# Design review: an antibody Fv against beta-hydroxyacyl-ACP dehydratase

The starting design is an antibody Fv that sits across several strands and adjoining loops of its target, beta-hydroxyacyl-ACP dehydratase.

Starting design: VH: EVQLVESGGGLVQPGGSLRLSCAASGFDINDYSIHWVRQAPGKGLEWVGWIRPSRDKADYADSVKGRFTISADTSKNTAYLQMNSLRAEDTAVYYCAREKSFYLALDYWGQGTLVTVSS VL: DIQMTQSPSSLSASVGDRVTITCRASQDIDDFLAWYQQKPGKAPKLLIYSADSLESGVPSRFSGSGSGTDFTLTISSLQPEDFATYYCQQVFRYPRTFGQGTKVEIK

Target: MEFTIAHDHPCLPGHFPGRPLVPGVVILERVVEAAEAAGAAPGTCWQWPQVKFLQPLLPGQTARIELDRDGRRWRFRVLHDGTPLASGELKAGGT

Modelled complex:
């Protein structure tokens, strides 16, 4: 899955005047969307055992989400031009 | 079976040009990044550059920028390394390799093709 | 650019020995490190990805550890077929860079 946050996106005011950055929560929302597209049930309660933001994602940059699933555990990486911006793990909650 | 086969190596004079091919089979190169890595005789590995064919995106090590060009023909499932203005220090075995998705390491390598730049 | 420094440059060891090779990155690369084995006249072969994950088909005597800047490849019991040169590579940023290699010789 790929995504780009436009320069006029509502999340950018307040994420930092003069130096807009894509907020981490927006990136994680896109990770959840990618997991749903890859077969995760909608409405899953996700645990986030590990999340690292390695480098900022700027408006206009295209990010690519890569997933590696092992049962309820999903590893994720968010890349711009092959450079990791975020990495971590999300786990589907049990019932 | 995933396989990469380099070809086009040989002897060339300084200032000359040579084009290497990397024929892929068992996977679609449009779904992967393909890297070129070289090894001078008796020396270590040196990253040369890469291409992501689906994005028409390539980049290069500083030592070869402006002289080497990486391209791909996805209809032939083949990547290319065009080498211009060759120098003696470009003498090496040239490998192409596939990037392992998600993990970014190079999981499959060709056998290599020797380029010798000599008067 | 990220510099990768391996140590030692070469070593000699006996069959059955535990061998440790280190790799240091000039800046934090998290776990974006790979290890390769290269035998004379052959292409490199991936052993370890993500610093500590074993590639399919690689014997379990090989292991990797570390994160950040300091990484280790360990061969728990050296076998005659482990005579090779070993390279680390950072896969965190472009340009990708390799360590200078470690040649392992069997006594």
């Amino acid at each position: 899955m790929e995504f780009t946050i436009a320069h006029d996106h509502p999340c950018l005011p307040g994420h930092f005047p003069g130096r807009p950055l894509v907020p981490g929560v927006v990136i994680l929302e896109r990770v959840v969307e990618a997991a749903e597209a890859a077969g995760a049930a909608p409405g899953t309660c996700w645990q986030w055992p590990q999340v690292k933001f390695l480098q900022p994602l700027l408006p206009g940059q295209t990010a690519r989400i890569e997933l590696d699933r092992d049962g309820r555990r999903w590893r994720f990486r968010v890349l711009h031009d092959g450079t990791p911006l975020a990495s971590g793990e999300l786990k589907a909650g049990g019932t | 079976e995933v396989q990469l086969v380099e070809s086009g190596g040989g002897l060339v004079q300084p200032g000359g040009s040579l084009r290497l091919s990397c024929a892929a089979s068992g996977f679609d190169i449009n779904d992967y990044s393909i890297h070129w890595v070289r090894q001078a005789p008796g020396k270590g590995l040196e990253w040369v550059g890469w291409i992501r064919p689906s994005r028409d995106k390539a980049d290069y090590a500083d030592s070869v920028k402006g002289r080497f060009t990486i391209s791909a023909d996805t209809s032939k499932n083949t990547a290319y390394l065009q080498m211009n203005s060759l120098r003696a220090e470009d003498t090496a075995v040239y490998y192409c390799a596939r990037e392992k998705s998600f993990y970014l390491a190079l999981d499959y390598w060709g056998q290599g093709t020797l380029v010798t730049v000599s008067s | 650019d990220i510099q990768m420094t391996q140590s030692p440059s070469s070593l000699s060891a006996s069959v059955g020995d535990r061998v440790t090779i280190t790799c240091r990155a000039s800046q934090d690369i998290d776990d974006f490190l790979a290890w390769y084995q290269q035998k004379p006249g052959k292409a490199p072969k991936l052993l370890i990805y993500s610093a500590d994950s074993l590639e399919s088909g690689v014997p379990s005597r090989f292991s990797g550890s570390g994160s950040g800047t300091d990484f280790t490849l360990t061969i728990s019991s050296l076998q005659p077929e482990d005579f090779a040169t070993y390279y680390c590579q950072q896969v965190f940023r472009y340009p990708r860079t390799f360590g200078q290699g470690t040649k392992v010789e069997i006594k």

All structures and binding effects here are model predictions, so experiments might show something different. Numbering is sequential along each chain.

Heavy-chain F102 lies across target E66 to D68 and R75 to R77, while heavy-chain L104 rests on target L79 and P84. Heavy-chain R55 and K57 form salt bridges with target E2 and D81, respectively, as do light-chain D30 and D31 with target K52 and R77. Light-chain F32 and F92 meet target L54, and light-chain Y94 and R96 meet target G82.

## CDR-L3, CDR-H3 and their neighbours

Carrying light-chain F92L + Y94F, the binder is predicted to bind more strongly than the starting design. The smaller leucine trades target L54 for P84, and F94 stays against target G82 without the hydroxyl. Heavy-chain W50 now reaches that glycine too, while light-chain D30 leaves target L54. A closer nonpolar fit around the target's G82 to P84 stretch may explain the gain. Both edits are carried forward.

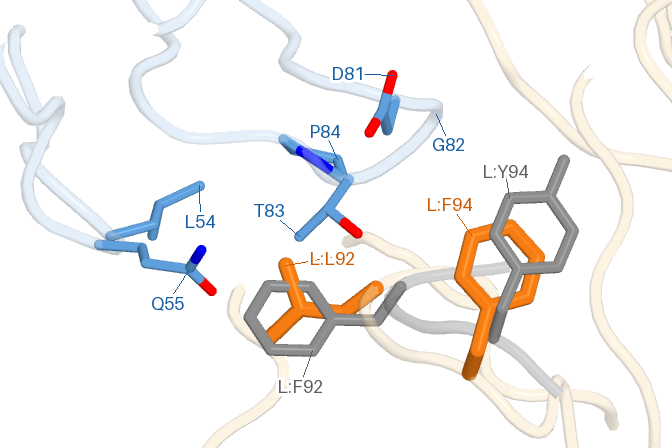
Light-chain F92L + Y94F near target L54, G82 and P84, with old side chains gray, new ones orange and target residues blue. Each close-up shows one of several predicted models, with close polar atoms joined by dashes; the discussion ignores those that don't recur across predictions.

Predicted binding after heavy-chain F102Y + light-chain F32I is far weaker than for the best design so far. Y102 keeps most of its strand contacts but loses target L67, and I32 falls short of target L54. The salt bridge from light-chain D31 to target R77 also breaks. Either the added hydroxyl or the missing ring could be responsible, and neither edit is kept.

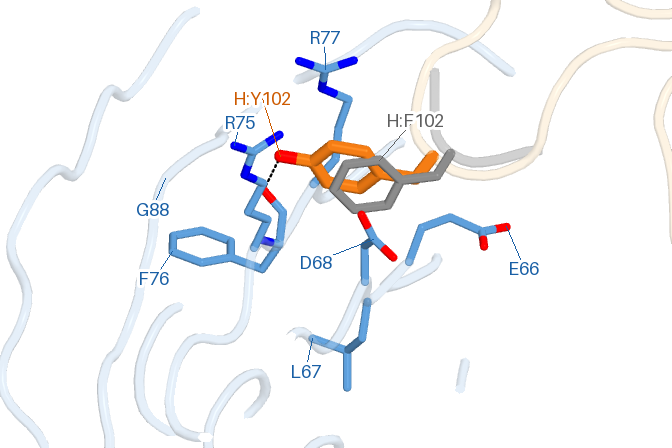
Heavy-chain F102Y beside target E66 to D68 and R75 to R77.

In the model, heavy-chain S101K + light-chain D31E + R93L appears neutral. K101 gives up a faint contact with target E66, and E31 pairs with target R77 alone, where D31 also reaches R75. L93 loses a hydrogen bond to the backbone of target L54 and only grazes Q55 and T83. The lost contacts seem dispensable, but the best design so far stands.

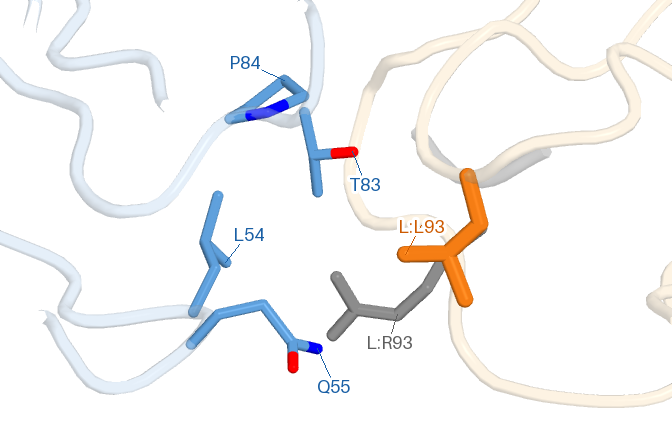
Light-chain R93L near target L54, Q55 and T83.

With heavy-chain W50G + light-chain F94G, the modelled interaction is weaker, and the variant is dropped. W50 covers target D81 and G82, and F94 also lies on G82; neither replacement holds a contact. Light-chain R96 loses its hydrogen bond to the target G82 backbone, suggesting that the rings help seat this loop.

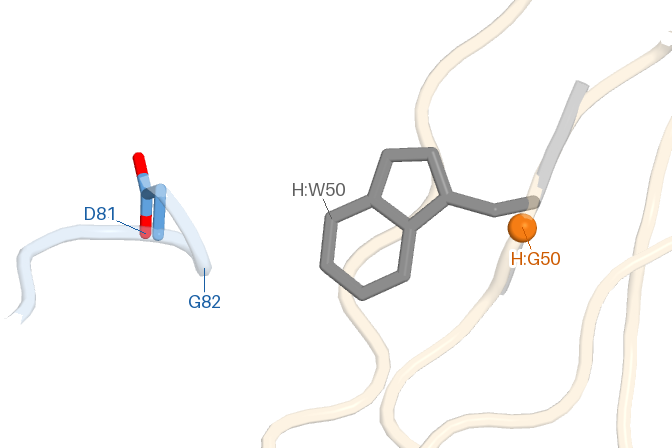
Heavy-chain W50G opposite target D81 and G82.

Binding after light-chain D31Y + V91W is computed to be far weaker. Tyrosine removes the charge that pairs with target R75 and R77, and tryptophan adds bulk where valine just reaches target P84. The model cannot place this discarded variant reliably, so lost attraction and crowding are only possibilities.

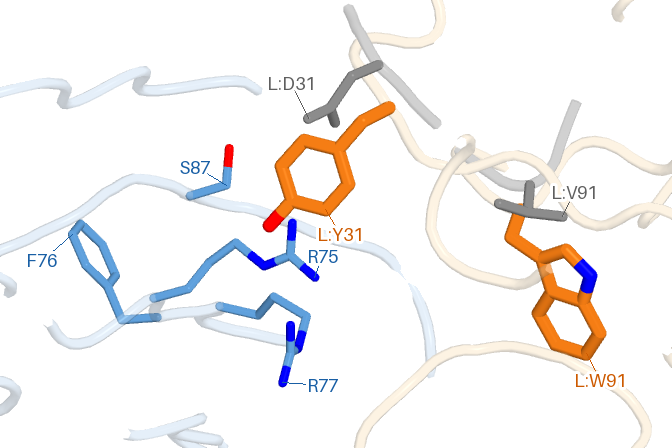
Light-chain D31Y + V91W with target R75, R77 and S87.

Heavy-chain F102L + light-chain R93S + F94G appears to compromise predicted binding severely and is not kept. No dependable binding geometry emerges. The original side chains engage the target's strands, L54 backbone and G82, respectively, so the cost may come from disturbing several sites together.

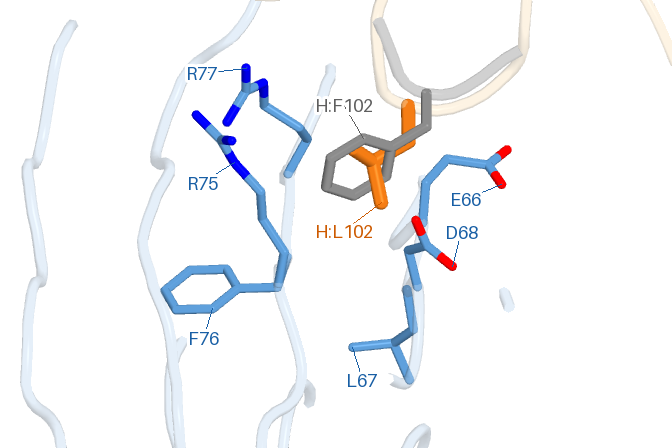
Heavy-chain F102L with target E66 to D68 and R75 to R77.

## The target's arginines and the strands around them

Carrying heavy-chain R52E + light-chain L92F, the binder has a weaker predicted interaction than the best design so far, which stands. E52 turns a like-charge approach to target R64 into a salt bridge, but heavy-chain R55 now sits near that arginine. F92 returns from target P84 to L54, and heavy-chain W50 leaves target G82. The new ion pair apparently cannot offset these shifts.

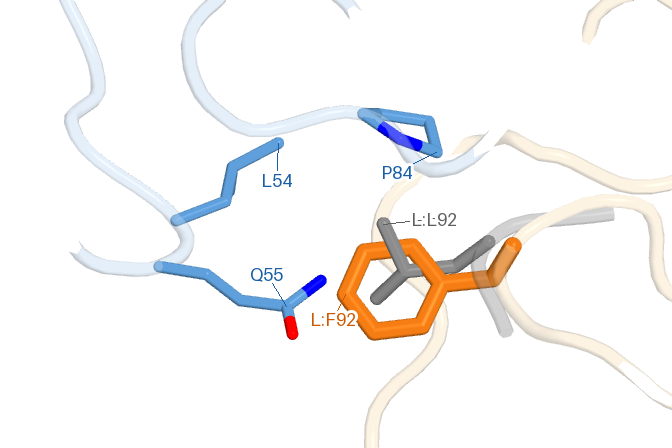
Light-chain L92F near target L54, Q55 and P84.

Binding after light-chain D31E + S53G is predicted to be stronger. The longer acid keeps the salt bridge to target R77 and releases R75, while position 53 has no stable target contact before or after. These contacts do not explain the gain, and D31E also occurs in an earlier neutral variant, so it cannot take sole credit. Both edits are carried forward.

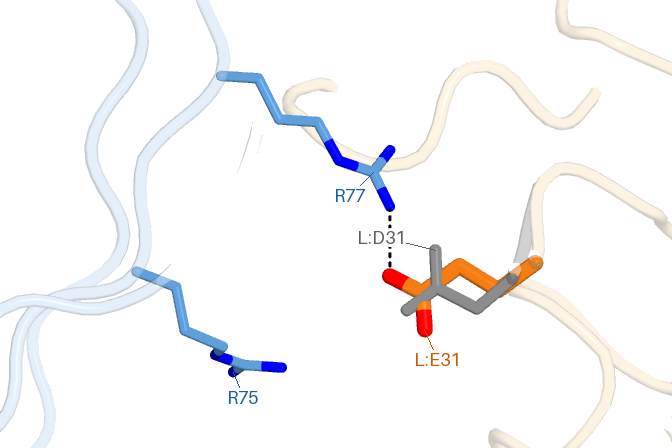
Light-chain D31E beside target R75 and R77.

By the model's estimate, heavy-chain F102I + light-chain V91L + F94Y compromises binding, so it is set aside. I102 touches the same strand residues but lacks the backbone hydrogen bonds to target E66 and R77, a plausible cost. L91 still skims target P84, Y94 stays on target G82, and heavy-chain Y103 gains packing against target R75.

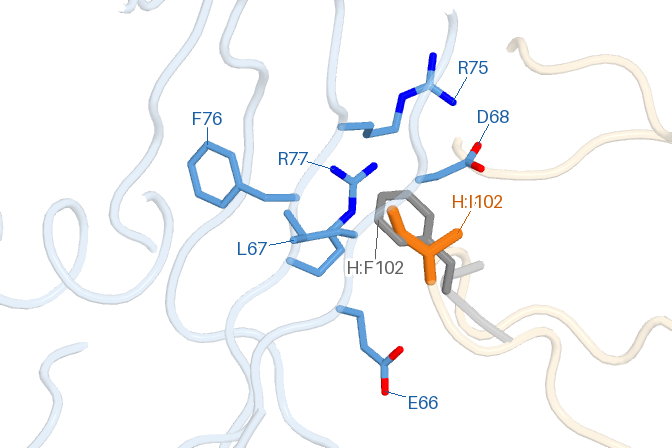
Heavy-chain F102I over target E66 to D68 and R75 to R77.

With heavy-chain S54A + R55E + light-chain V91T, the computed interaction roughly matches that of the best design so far, which is retained. Reversing the charge at position 55 gives up a salt bridge with target E2 and contact with T62. The new acid sits near target E2 but pairs with target R64, which may compensate. A54 stays off the target, and T91 remains marginal at target P84.

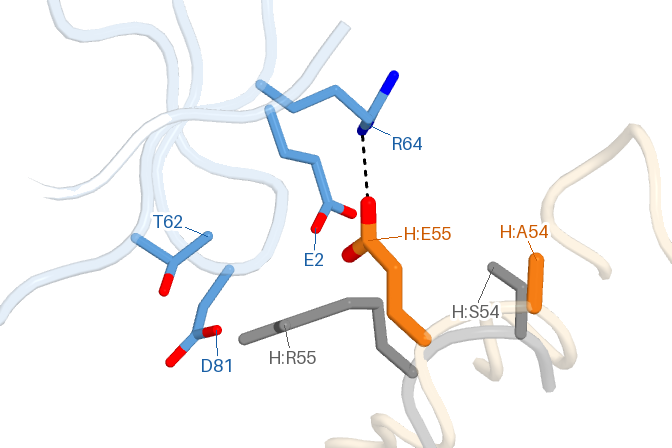
Heavy-chain S54A + R55E near target E2, T62 and R64.

Predicted binding after heavy-chain F102Y + Y103R + light-chain D30M is weaker, and the edits are dropped. Y102 preserves the phenylalanine's contacts, but R103 loses hydrogen bonds to target D68 and R75. M30 trades target K52 for L54, leaving light-chain E31 to pair with the lysine. Heavy-chain L104 slips off target P84, and heavy-chain E99 approaches target E66. The cost may be spread across these changes.

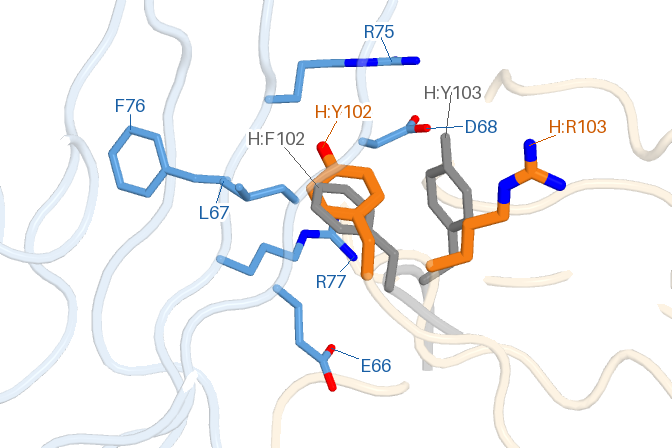
Heavy-chain F102Y + Y103R beside target E66, D68, R75 and R77.

## The target's L79 to P84 stretch and the charged rim

In the prediction, heavy-chain L104F + light-chain L92I + R96E greatly compromises binding, and the variant is discarded without a reliable placement. Beforehand, L104 meets target L79 and P84, L92 shares that proline, and R96 hydrogen-bonds to the target G82 backbone. Glutamate cannot donate a hydrogen bond as arginine does, and the reshaped nonpolar side chains may fit poorly.

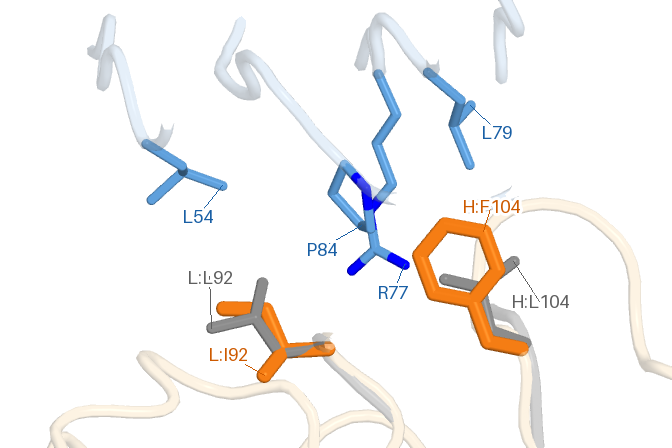
Heavy-chain L104F + light-chain L92I, laid onto the earlier design's pose, near target L54, L79 and P84.

Carrying heavy-chain S33Q + light-chain D30S, the binder is expected to bind more weakly, so neither edit stays. S30 replaces packing and a salt bridge at target K52 with a hydrogen bond, a likely cost, while Q33 adds only a glancing contact with target R64. Heavy-chain R55 leaves target T62, and light-chain R93 gains a hydrogen bond to target Q55.

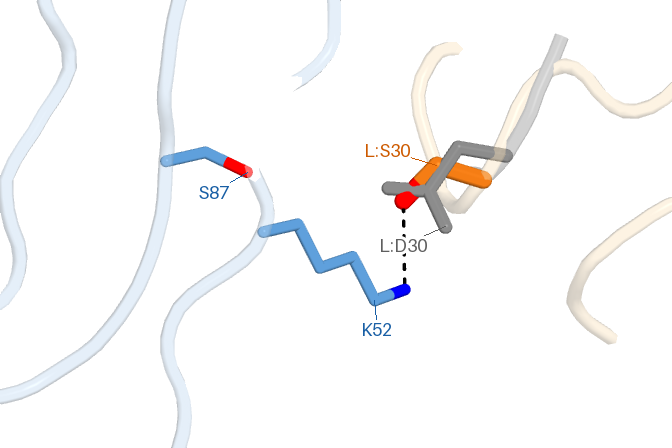
Light-chain D30S beside target K52 and S87.

Modelled binding after heavy-chain R55L + light-chain F94Y is weaker, and the variant is dropped. Leucine cannot form the salt bridge with target E2 and also loses T62. Y94 remains on target G82, but heavy-chain W50 comes off it. A new hydrogen bond from light-chain R93 to target Q55 seems too little compensation.

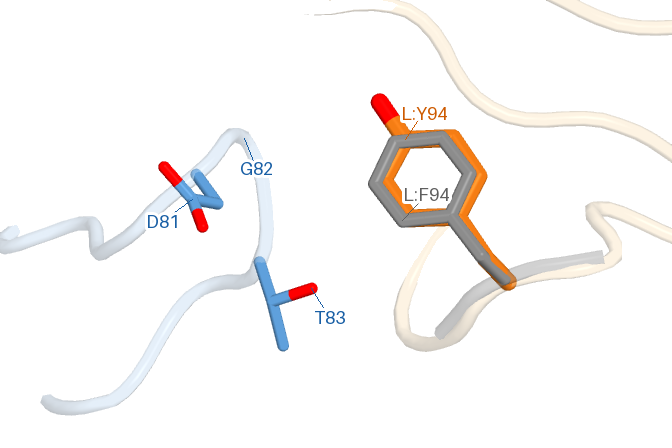
Light-chain F94Y near target D81, G82 and T83.

## CDR-H2 and the tip of CDR-H3

Heavy-chain K57R + F102V + Y103T appears to boost predicted binding. R57 keeps the packing and salt bridge at target D81. V102 loses target F76 but retains the other strand contacts, including backbone hydrogen bonds to E66 and R77. T103 gives up hydrogen bonds to target D68 and R75, and heavy-chain E99 nears target E66. The contacts do not account for the gain, though they suggest this tip can do without aromatic rings. All three edits are carried forward.

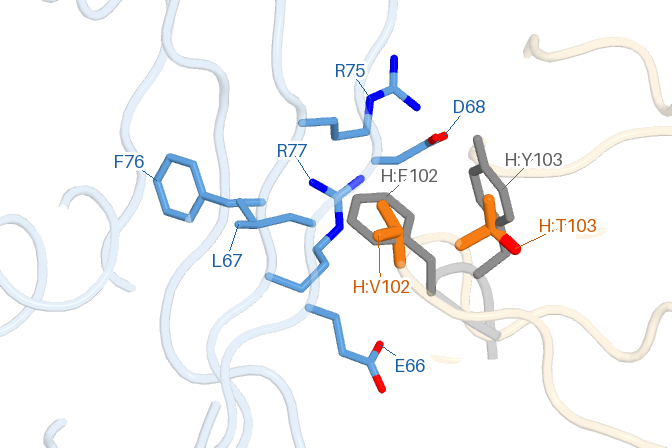
Heavy-chain F102V + Y103T over target E66 to D68 and R75 to R77.

With heavy-chain R57K + S101G, the predicted interaction about matches that of the best design so far, which stands. Lysine engages target D81 as arginine does, and G101, like serine, only brushes target E66. Heavy-chain V102 gains target F76 but loses its backbone bond to target E66, from which heavy-chain E99 withdraws. Either positive side chain seems adequate at position 57.

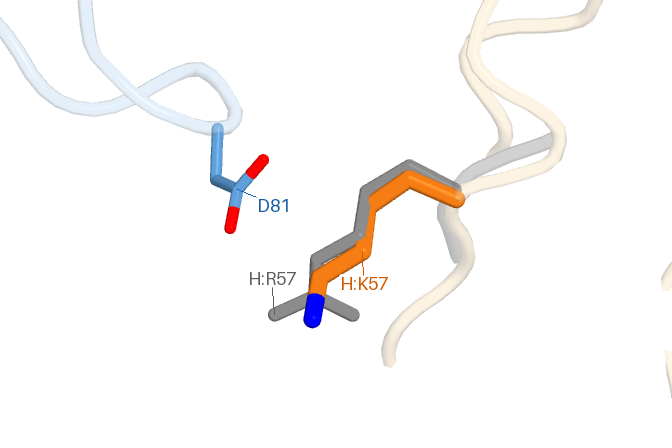
Heavy-chain R57K beside target D81.

## The whole interface

The best design overall carries heavy-chain K57R + F102V + Y103T and light-chain D31E + S53G + F92L + Y94F. It is predicted to bind far better than the start, with moderate confidence in the modelled interface.

Its sequence: VH: EVQLVESGGGLVQPGGSLRLSCAASGFDINDYSIHWVRQAPGKGLEWVGWIRPSRDRADYADSVKGRFTISADTSKNTAYLQMNSLRAEDTAVYYCAREKSVTLALDYWGQGTLVTVSS VL: DIQMTQSPSSLSASVGDRVTITCRASQDIDEFLAWYQQKPGKAPKLLIYSADGLESGVPSRFSGSGSGTDFTLTISSLQPEDFATYYCQQVLRFPRTFGQGTKVEIK

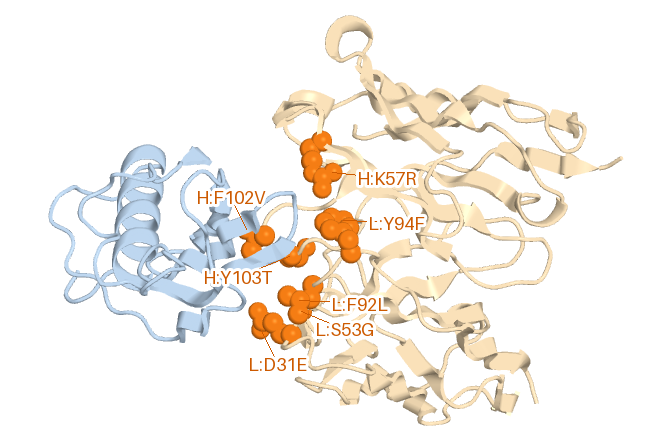
The whole complex, with the target pale blue, the binder pale orange and side chains that differ from the start as orange spheres.

The predictions favor nonpolar cover around the target's L79 to P84 stretch: rings at heavy-chain W50 and light-chain F32 and F94, and leucines at heavy-chain 104 and light-chain 92, with light-chain R96 bonding to the target G82 backbone. On the strands, they favor a nonpolar heavy-chain 102 that keeps its backbone hydrogen bond to target R77; valine is large enough.

Around this core, they favor acids at light-chain 30 and 31 for target K52 and R77, arginine or lysine at heavy-chain 57 for target D81, and a charged heavy-chain 55 that finds a partner. They disfavor variants that strip the rings from target G82, neutralize those light-chain acids, enlarge light-chain 91 or reverse the charge of light-chain 96. Every variant combines edits, so these preferences for individual positions remain inferences.